# A helical minibinder against the copper-sensing repressor CsoR

The starting design is an 86-residue minibinder that lays its first and third helices against the helices of CsoR, a copper-sensing transcriptional repressor. Every structure and outcome here is a model prediction, not an experimental result.

Target: MAKQRTGAPAELHGSLDATTAGDVLTRLRRVEGQIQGIGRMIEQGRDCHAIAQQMGAAKAALERATVQLMTSSLVQCLKPGKNGAIDQQEIARLTDTFAKILG

Starting binder: SDDEYRRDTRRALRELADLLEEIAAGSTDPATLARQRRRLARIARSLIRSEAREAGNPDFSDGSAERVARNLAELNRLLFGGDDDD

A model of the two together, with the target as the first chain:
């Protein structure tokens, strides 16, 4: 009996390597700081156009982290794994999911 | 600007998803594969250019656009057999 869904989905959910995880976390920490700064601008009654500009910057920073996560994840999914047969259709769906999340 | 970055990046990622779906459909025609490889390279350049333009601050030494570029070059090698270095 052919199982078209092997253990590959679990491996595709797998881990990021340490370098990728560190790079993404560094970018997320910058986004956290930007969000906290926006909060301070609101508390200080800063101009609404300045606040909106900073929100745009935070969104762009999050998108940069997402691009880095996605491109690293695609590479990791395509590397020969211990048992990895990689389904290119699943990779395409993952990429489409990331594109939709970015908006 | 941040609005341009978001728009350009989203567009490039949608093009990448479409290309990967086309590749997954399994063409073996050499001319089609060459066109797909060139399309990936163009998408990659668009993403790298958008990333570098948004960085805007030359004081950053972390090379974030360069890391995206390396990931996309490796993706090309994994999909098309590593003929990209010429």
């Amino acid at each position: 009996m052919a199982k078209q869904r092997t253990g590959a989905p679990a491996e595709l959910h797998g881990s990021l390597d340490a370098t990728t995880a560190g790079d993404v976390l560094t970018r997320l920490r910058r986004v956290e700081g930007q969000i906290q700064g926006i909060g301070r601008m609101i508390e200080q009654g800063r101009d609404c156009h300045a606040i909106a500009q900073q929100m745009g910057a935070a969104k762009a920073a999050l998108e940069r982290a997402t691009v880095q996560l996605m491109t690293s994840s695609l590479v990791q999914c395509l590397k020969p794994g211990k048992n990895g047969a990689i389904d290119q259709q699943e990779i395409a769906r993952l990429t489409d999911t990331f594109a939709k999340i970015l908006g | 600007s941040d609005d341009e970055y978001r728009r350009d990046t989203r567009r490039a990622l949608r093009e990448l998803a479409d290309l990967l779906e086309e590749i997954a459909a399994g063409s073996t025609d050499p001319a089609t594969l060459a066109r797909q490889r060139r399309r990936l390279a163009r998408i990659a350049r668009s993403l790298i250019r958008s990333e570098a333009r948004e960085a805007g601050n030359p004081d950053f030494s972390d090379g974030s656009a360069e890391r995206v570029a390396r990931n996309l070059a490796e993706l090309n090698r994994l999909l098309f057999g590593g003929d990209d270095d010429d």

Binder helix 1 runs from target A60 to target Q88, presenting L13, L16, A17 and L20 along the way. Helix 3 meets target T71, L74, V75 and L78. Binder E51, on helix 2, forms a salt bridge with target R64. Each round mutates the template, the best binder so far, and is compared with it.

## The face of helix 3

In round 1, the L72->I variant is predicted to bind about as tightly as the template. Binder L72 only grazes target T71, and the variant cannot be placed reliably, so its contacts are unknown. The template stays.

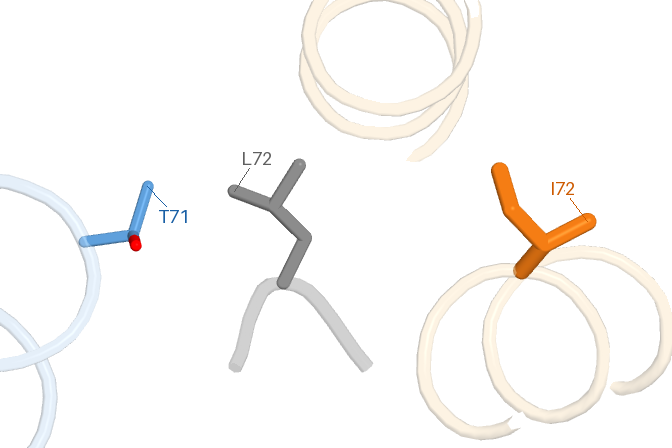
L72->I near target T71, with the variant laid onto the earlier pose; close-ups show old side chains gray, new ones orange and target residues blue. Throughout, dashed lines are the polar contacts of just the one model drawn; a bond that most other predictions lack is treated as absent in the text.

Modeling suggests that with L79->I, in round 2, the binder retains its affinity. Binder L79 rests against target L78. Isoleucine is similarly hydrophobic, but the pose is again uncertain, and the mutation is not kept.

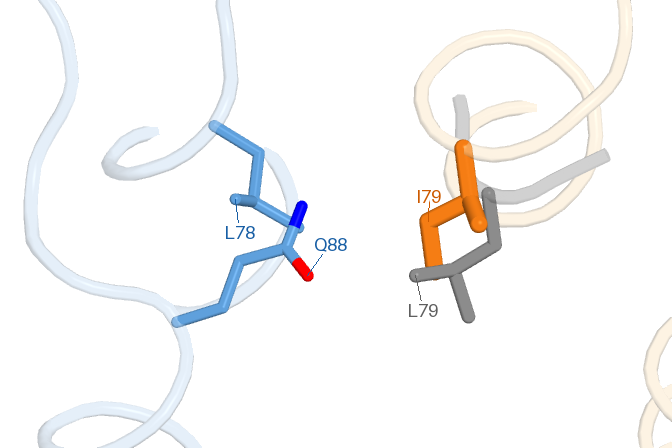
L79->I, with target L78 and Q88.

## Helix 1 and the target's C-terminal end

Round 3 brings R10->V/E21->K, and predicted affinity is maintained. Valine gives up the arginine's hydrogen bond to the backbone of target G103 but lies against target L102 and G103, while lysine leans on target A92. These small exchanges may cancel, and neither mutation is kept.

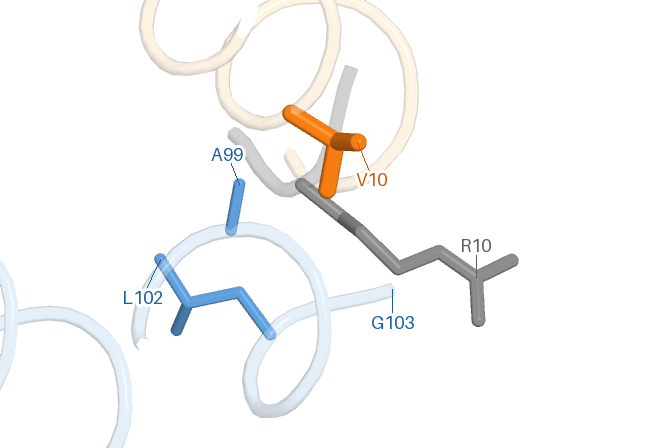
R10->V, with target A99, L102 and G103.

With A17->L in round 4, predicted binding improves greatly. The alanine touches target T95 and D96, whereas leucine reaches target M70, T95, F98, A99 and L102. It probably fills a hydrophobic hollow that a methyl group leaves mostly empty, outweighing the contacts that binder R10, L13 and L16 lose. This variant becomes the template.

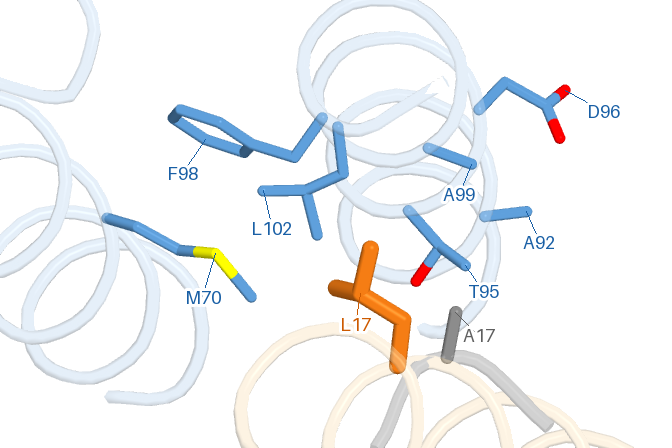
A17->L among target M70, T95, F98, A99 and L102.

## Helix 2 and the following loop

Round 5's E51->Q variant is expected to bind far less tightly than the template. The salt bridge to target R64 gives way to a backbone hydrogen bond, and binder D2 and Y5 lose contacts with target A60 and E63. Glutamine has nearly the shape of glutamate, so the missing charge is the likely cause. E51 stays.

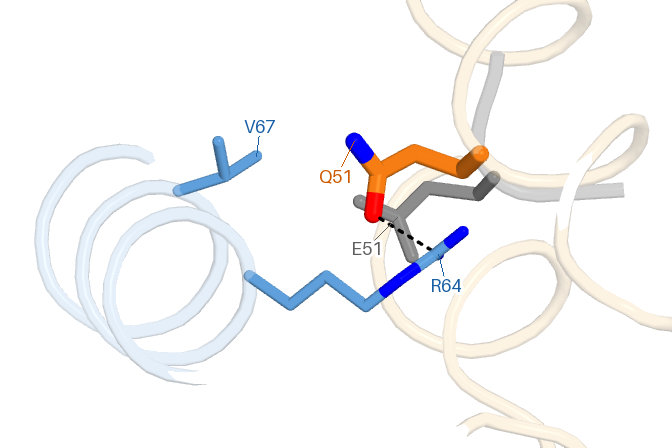
E51->Q, with target R64 and V67.

In round 6, modeling suggests that F60->L/L72->T costs the binder much of its affinity. Binder F60 has no lasting contact with the target; its replacement brushes target R27, R30 and R64, while threonine loses the light touch on target T71. The whole pose shifts. F60 may support the binder's loop, but the mutations cannot be judged separately, and both are dropped.

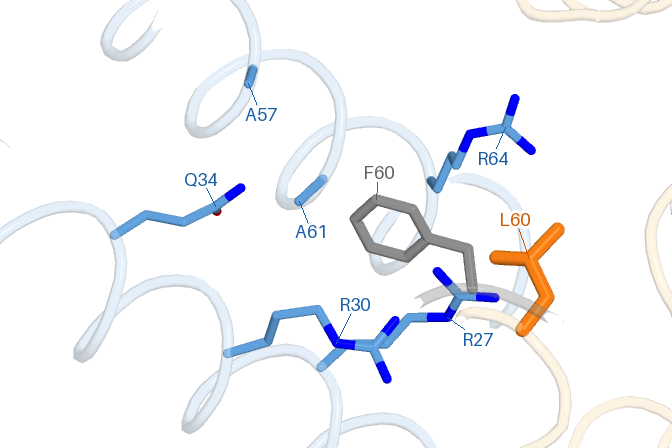
F60->L, with target R27, R30 and R64.

## Along helices 1 and 3

Round 7 introduces E21->T, and predicted affinity is unchanged. The glutamate lies against target T95, which the shorter threonine scarcely reaches. That contact seems to contribute little, and the template stays.

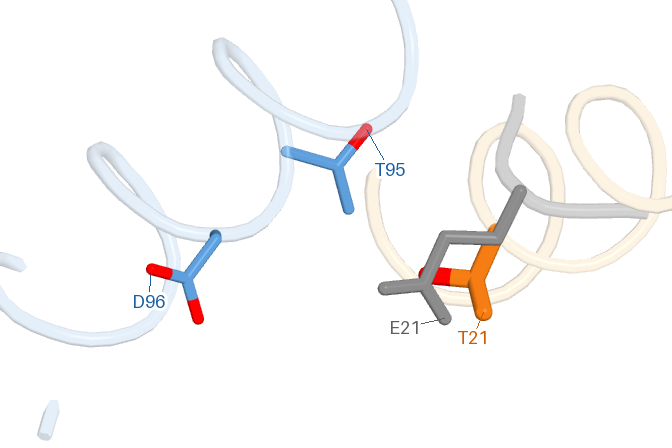
E21->T, with target T95 and D96.

Predicted binding with D2->S/N71->K/L79->M, in round 8, worsens sharply. Serine loses the contact with target A60. Lysine forfeits the asparagine's hydrogen bond to target T71 and only skims target T20 and S72, while methionine still meets target L78. The lost hydrogen bond is a plausible cause, though it is not isolated. None of these mutations is kept.

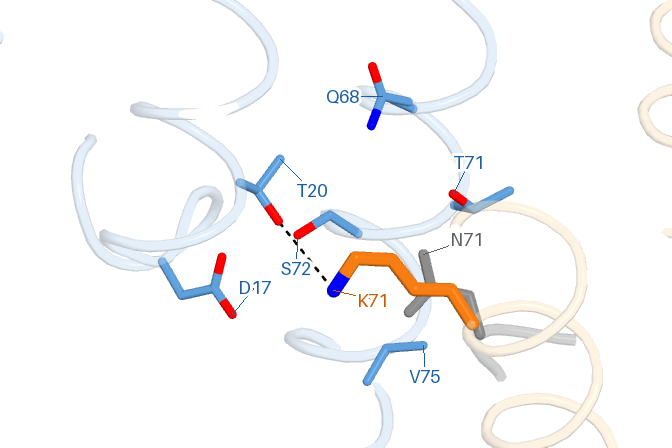
N71->K, with target T20, T71 and S72.

Taken alone, L72->F in round 9 is predicted to leave binding about as tight as the template's. The larger ring settles against target T71, and binder N71 and L75 gain contact with target V75, although N71 packs less against target S72. The added contact brings no evident gain, so the template stays.

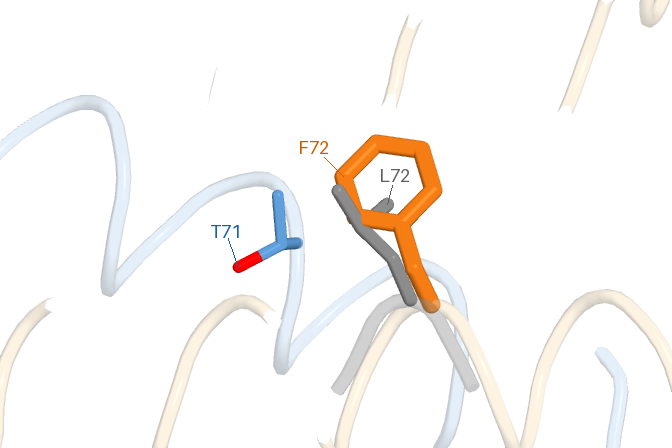
L72->F beside target T71.

## Around target E63 and R64

Modeling of R6->P/E51->L in round 10 suggests a large loss of affinity. Binder R6 lies along target K59, A60 and E63, and E51 pairs with target R64. The variant has no dependable pose. Proline may disrupt helix 1, and leucine removes the charge implicated in round 5, so either could be responsible. Both are discarded.

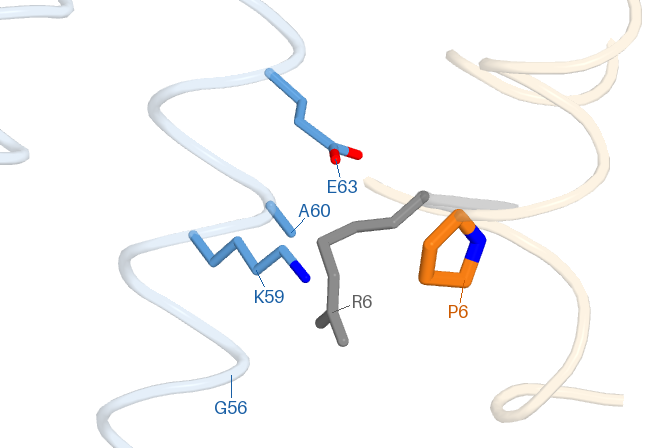
R6->P, with target K59, A60 and E63.

Round 11 combines R10->V/F60->H, and predicted affinity falls steeply. In the template, R10 only brushes target E63 and L102 and F60 makes no regular contact. With the variant's pose also uncertain, contacts do not explain the loss. R10->V was tolerated in round 3, in a different background, so suspicion leans toward F60. The pair is dropped.

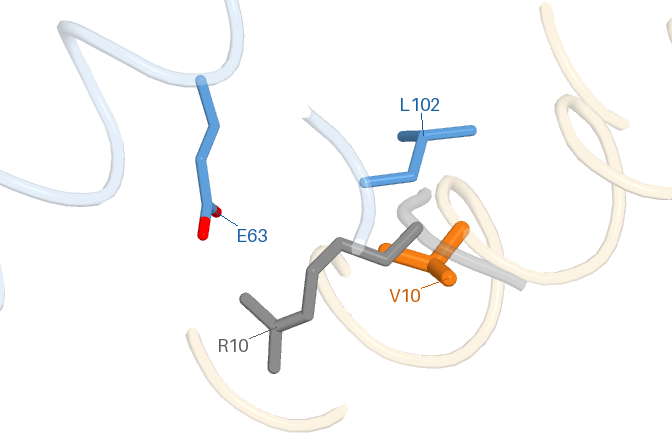
R10->V, with target E63 and L102.

## The ends of helix 1 and their surroundings

With E21->R/A24->M in round 12, predicted binding improves. Arginine exchanges the contact with target T95 for a salt bridge to target D96, and methionine, like the alanine before it, meets target I91. Binder L20 and L75 gain contacts with target T95 and V75, respectively. Both charge pairing and added hydrophobic bulk could help, and the pair enters the template.

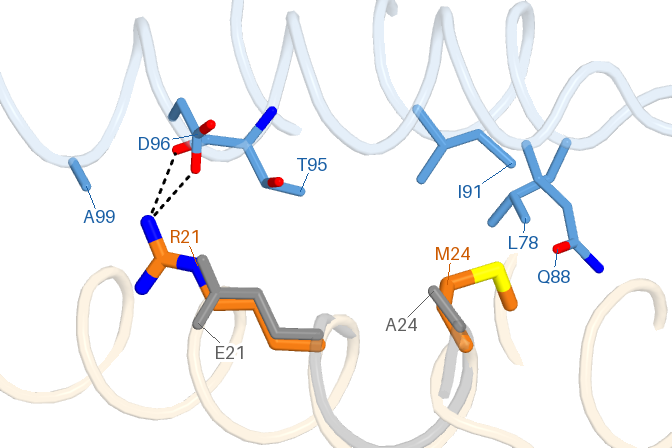
A24->M and E21->R, with target I91, T95 and D96.

Round 13's R6->V/R67->A/L72->F variant is predicted to bind more tightly than the template. Valine keeps the contacts with target A60 and E63 while removing a positive charge near target K59. Alanine surrenders a salt bridge with target D23 but also removes a like charge near target R27. Phenylalanine meets target T71, and binder T9 gains a hydrogen bond to target E63.

Since L72->F alone made no difference earlier, relief of repulsion is a reasonable, unproven explanation. All three mutations are carried forward.

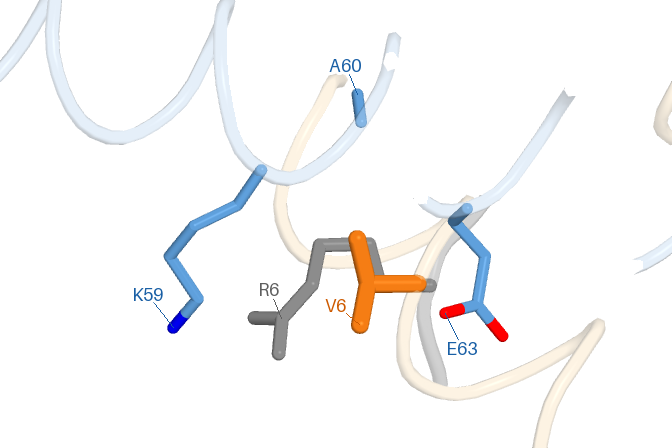
R6->V, with target K59, A60 and E63.

## The edges and center of the interface

In round 14, modeling suggests that the binder keeps its affinity with S61->D/A67->S. Loop position 61 stays clear of the target, and serine, like alanine, only grazes target Q68. Binder F60 gains a backbone hydrogen bond to target R64 without evident benefit. The template stays.

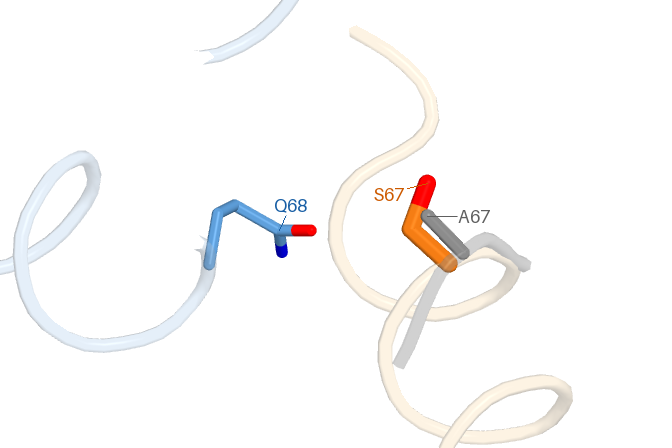
A67->S near target Q68.

Round 15 introduces L17->R, and predicted affinity drops greatly. Leucine nestles among target M70, T95, F98 and A99, whereas arginine only skims target T95 and L102. Binder R21 also loses its salt bridge, and M24 its contact with target I91. A charged group is probably too costly to bury here, so leucine stays.

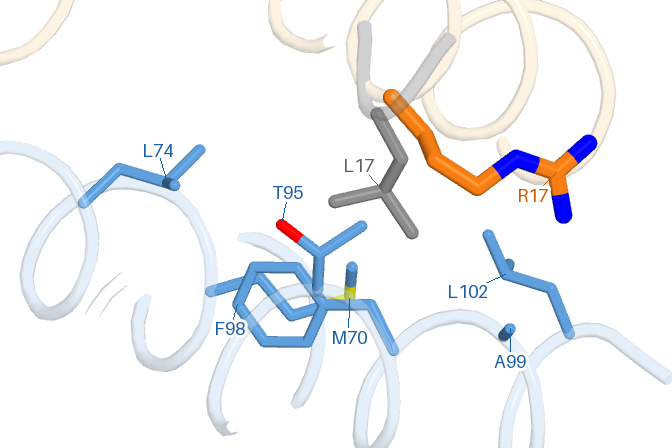
L17->R, with target M70, T95, F98, A99 and L102.

Predicted binding with L33->R/A67->S holds in round 16. Position 33, on helix 2, engages the target with neither side chain, and serine merely brushes target D23 and Q68. Binder T9 packs less against target E63, at no apparent cost. Neither mutation is kept.

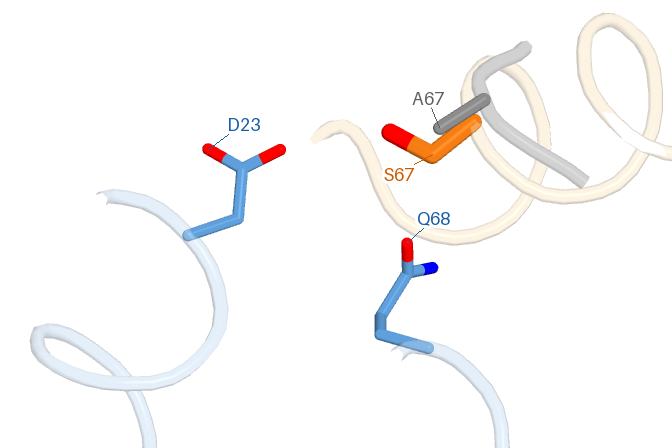
A67->S, with target D23 and Q68.

In round 17, the D3->E/A67->S variant is expected to bind about as tightly as the template. Position 3 on helix 1 stays off the target, and T9 again loses packing against target E63. This time serine forms a hydrogen bond to target Q68, but its absence in the other serine variants suggests it is marginal. The template stays.

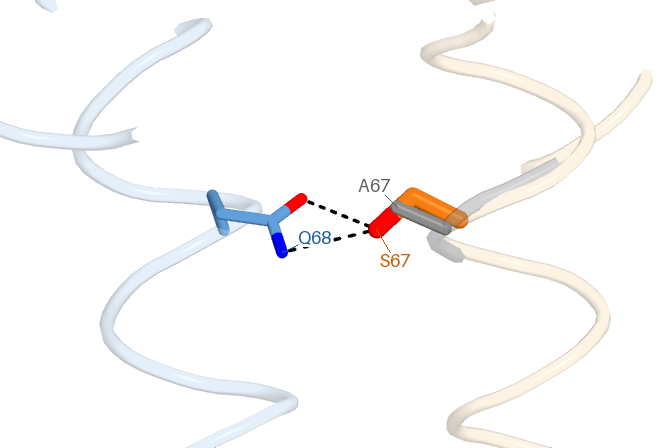
A67->S beside target Q68.

## What the target asks of a binder

The best design comes from round 13 and carries R6->V/A17->L/E21->R/A24->M/R67->A/L72->F. It is predicted to bind far better than the starting design, and its interface is modeled with confidence.

Final binder: SDDEYVRDTRRALRELLDLLREIMAGSTDPATLARQRRRLARIARSLIRSEAREAGNPDFSDGSAEAVARNFAELNRLLFGGDDDD

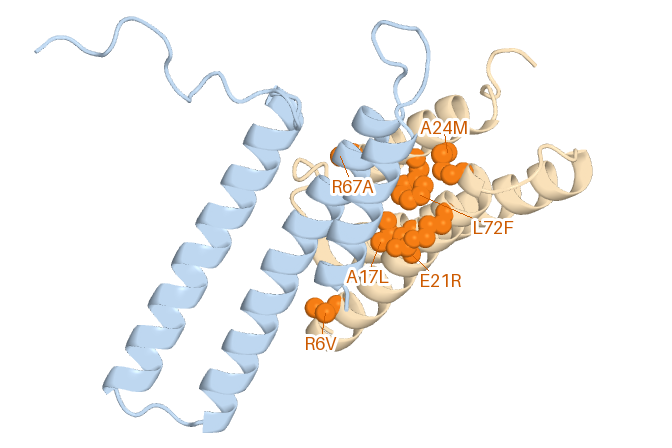
The final complex, with the target pale blue, the binder pale orange and the side chains that differ from the start as orange spheres.

The clearest predicted preferences are leucine at binder position 17, among target M70, T95, F98 and A99, and a negative charge at 51, facing target R64. Binder L13, L16, L20, L75, L78 and L79 extend the hydrophobic surface, while N71 forms hydrogen bonds to target T71 and S72.

With evidence only from combined mutations, the predictions favor arginine at 21 opposite target D96, methionine at 24 against target I91, and small, uncharged residues at 6 and 67, near target K59 and R27. Positions 3, 33 and 61 appear tolerant, and 72 accepts leucine or phenylalanine.

The predictions argue against arginine at 17 and against neutralizing E51. Less certainly, they warn against proline at 6, lysine at 71 and replacing F60, whose side chain may matter even without a steady hold on the target.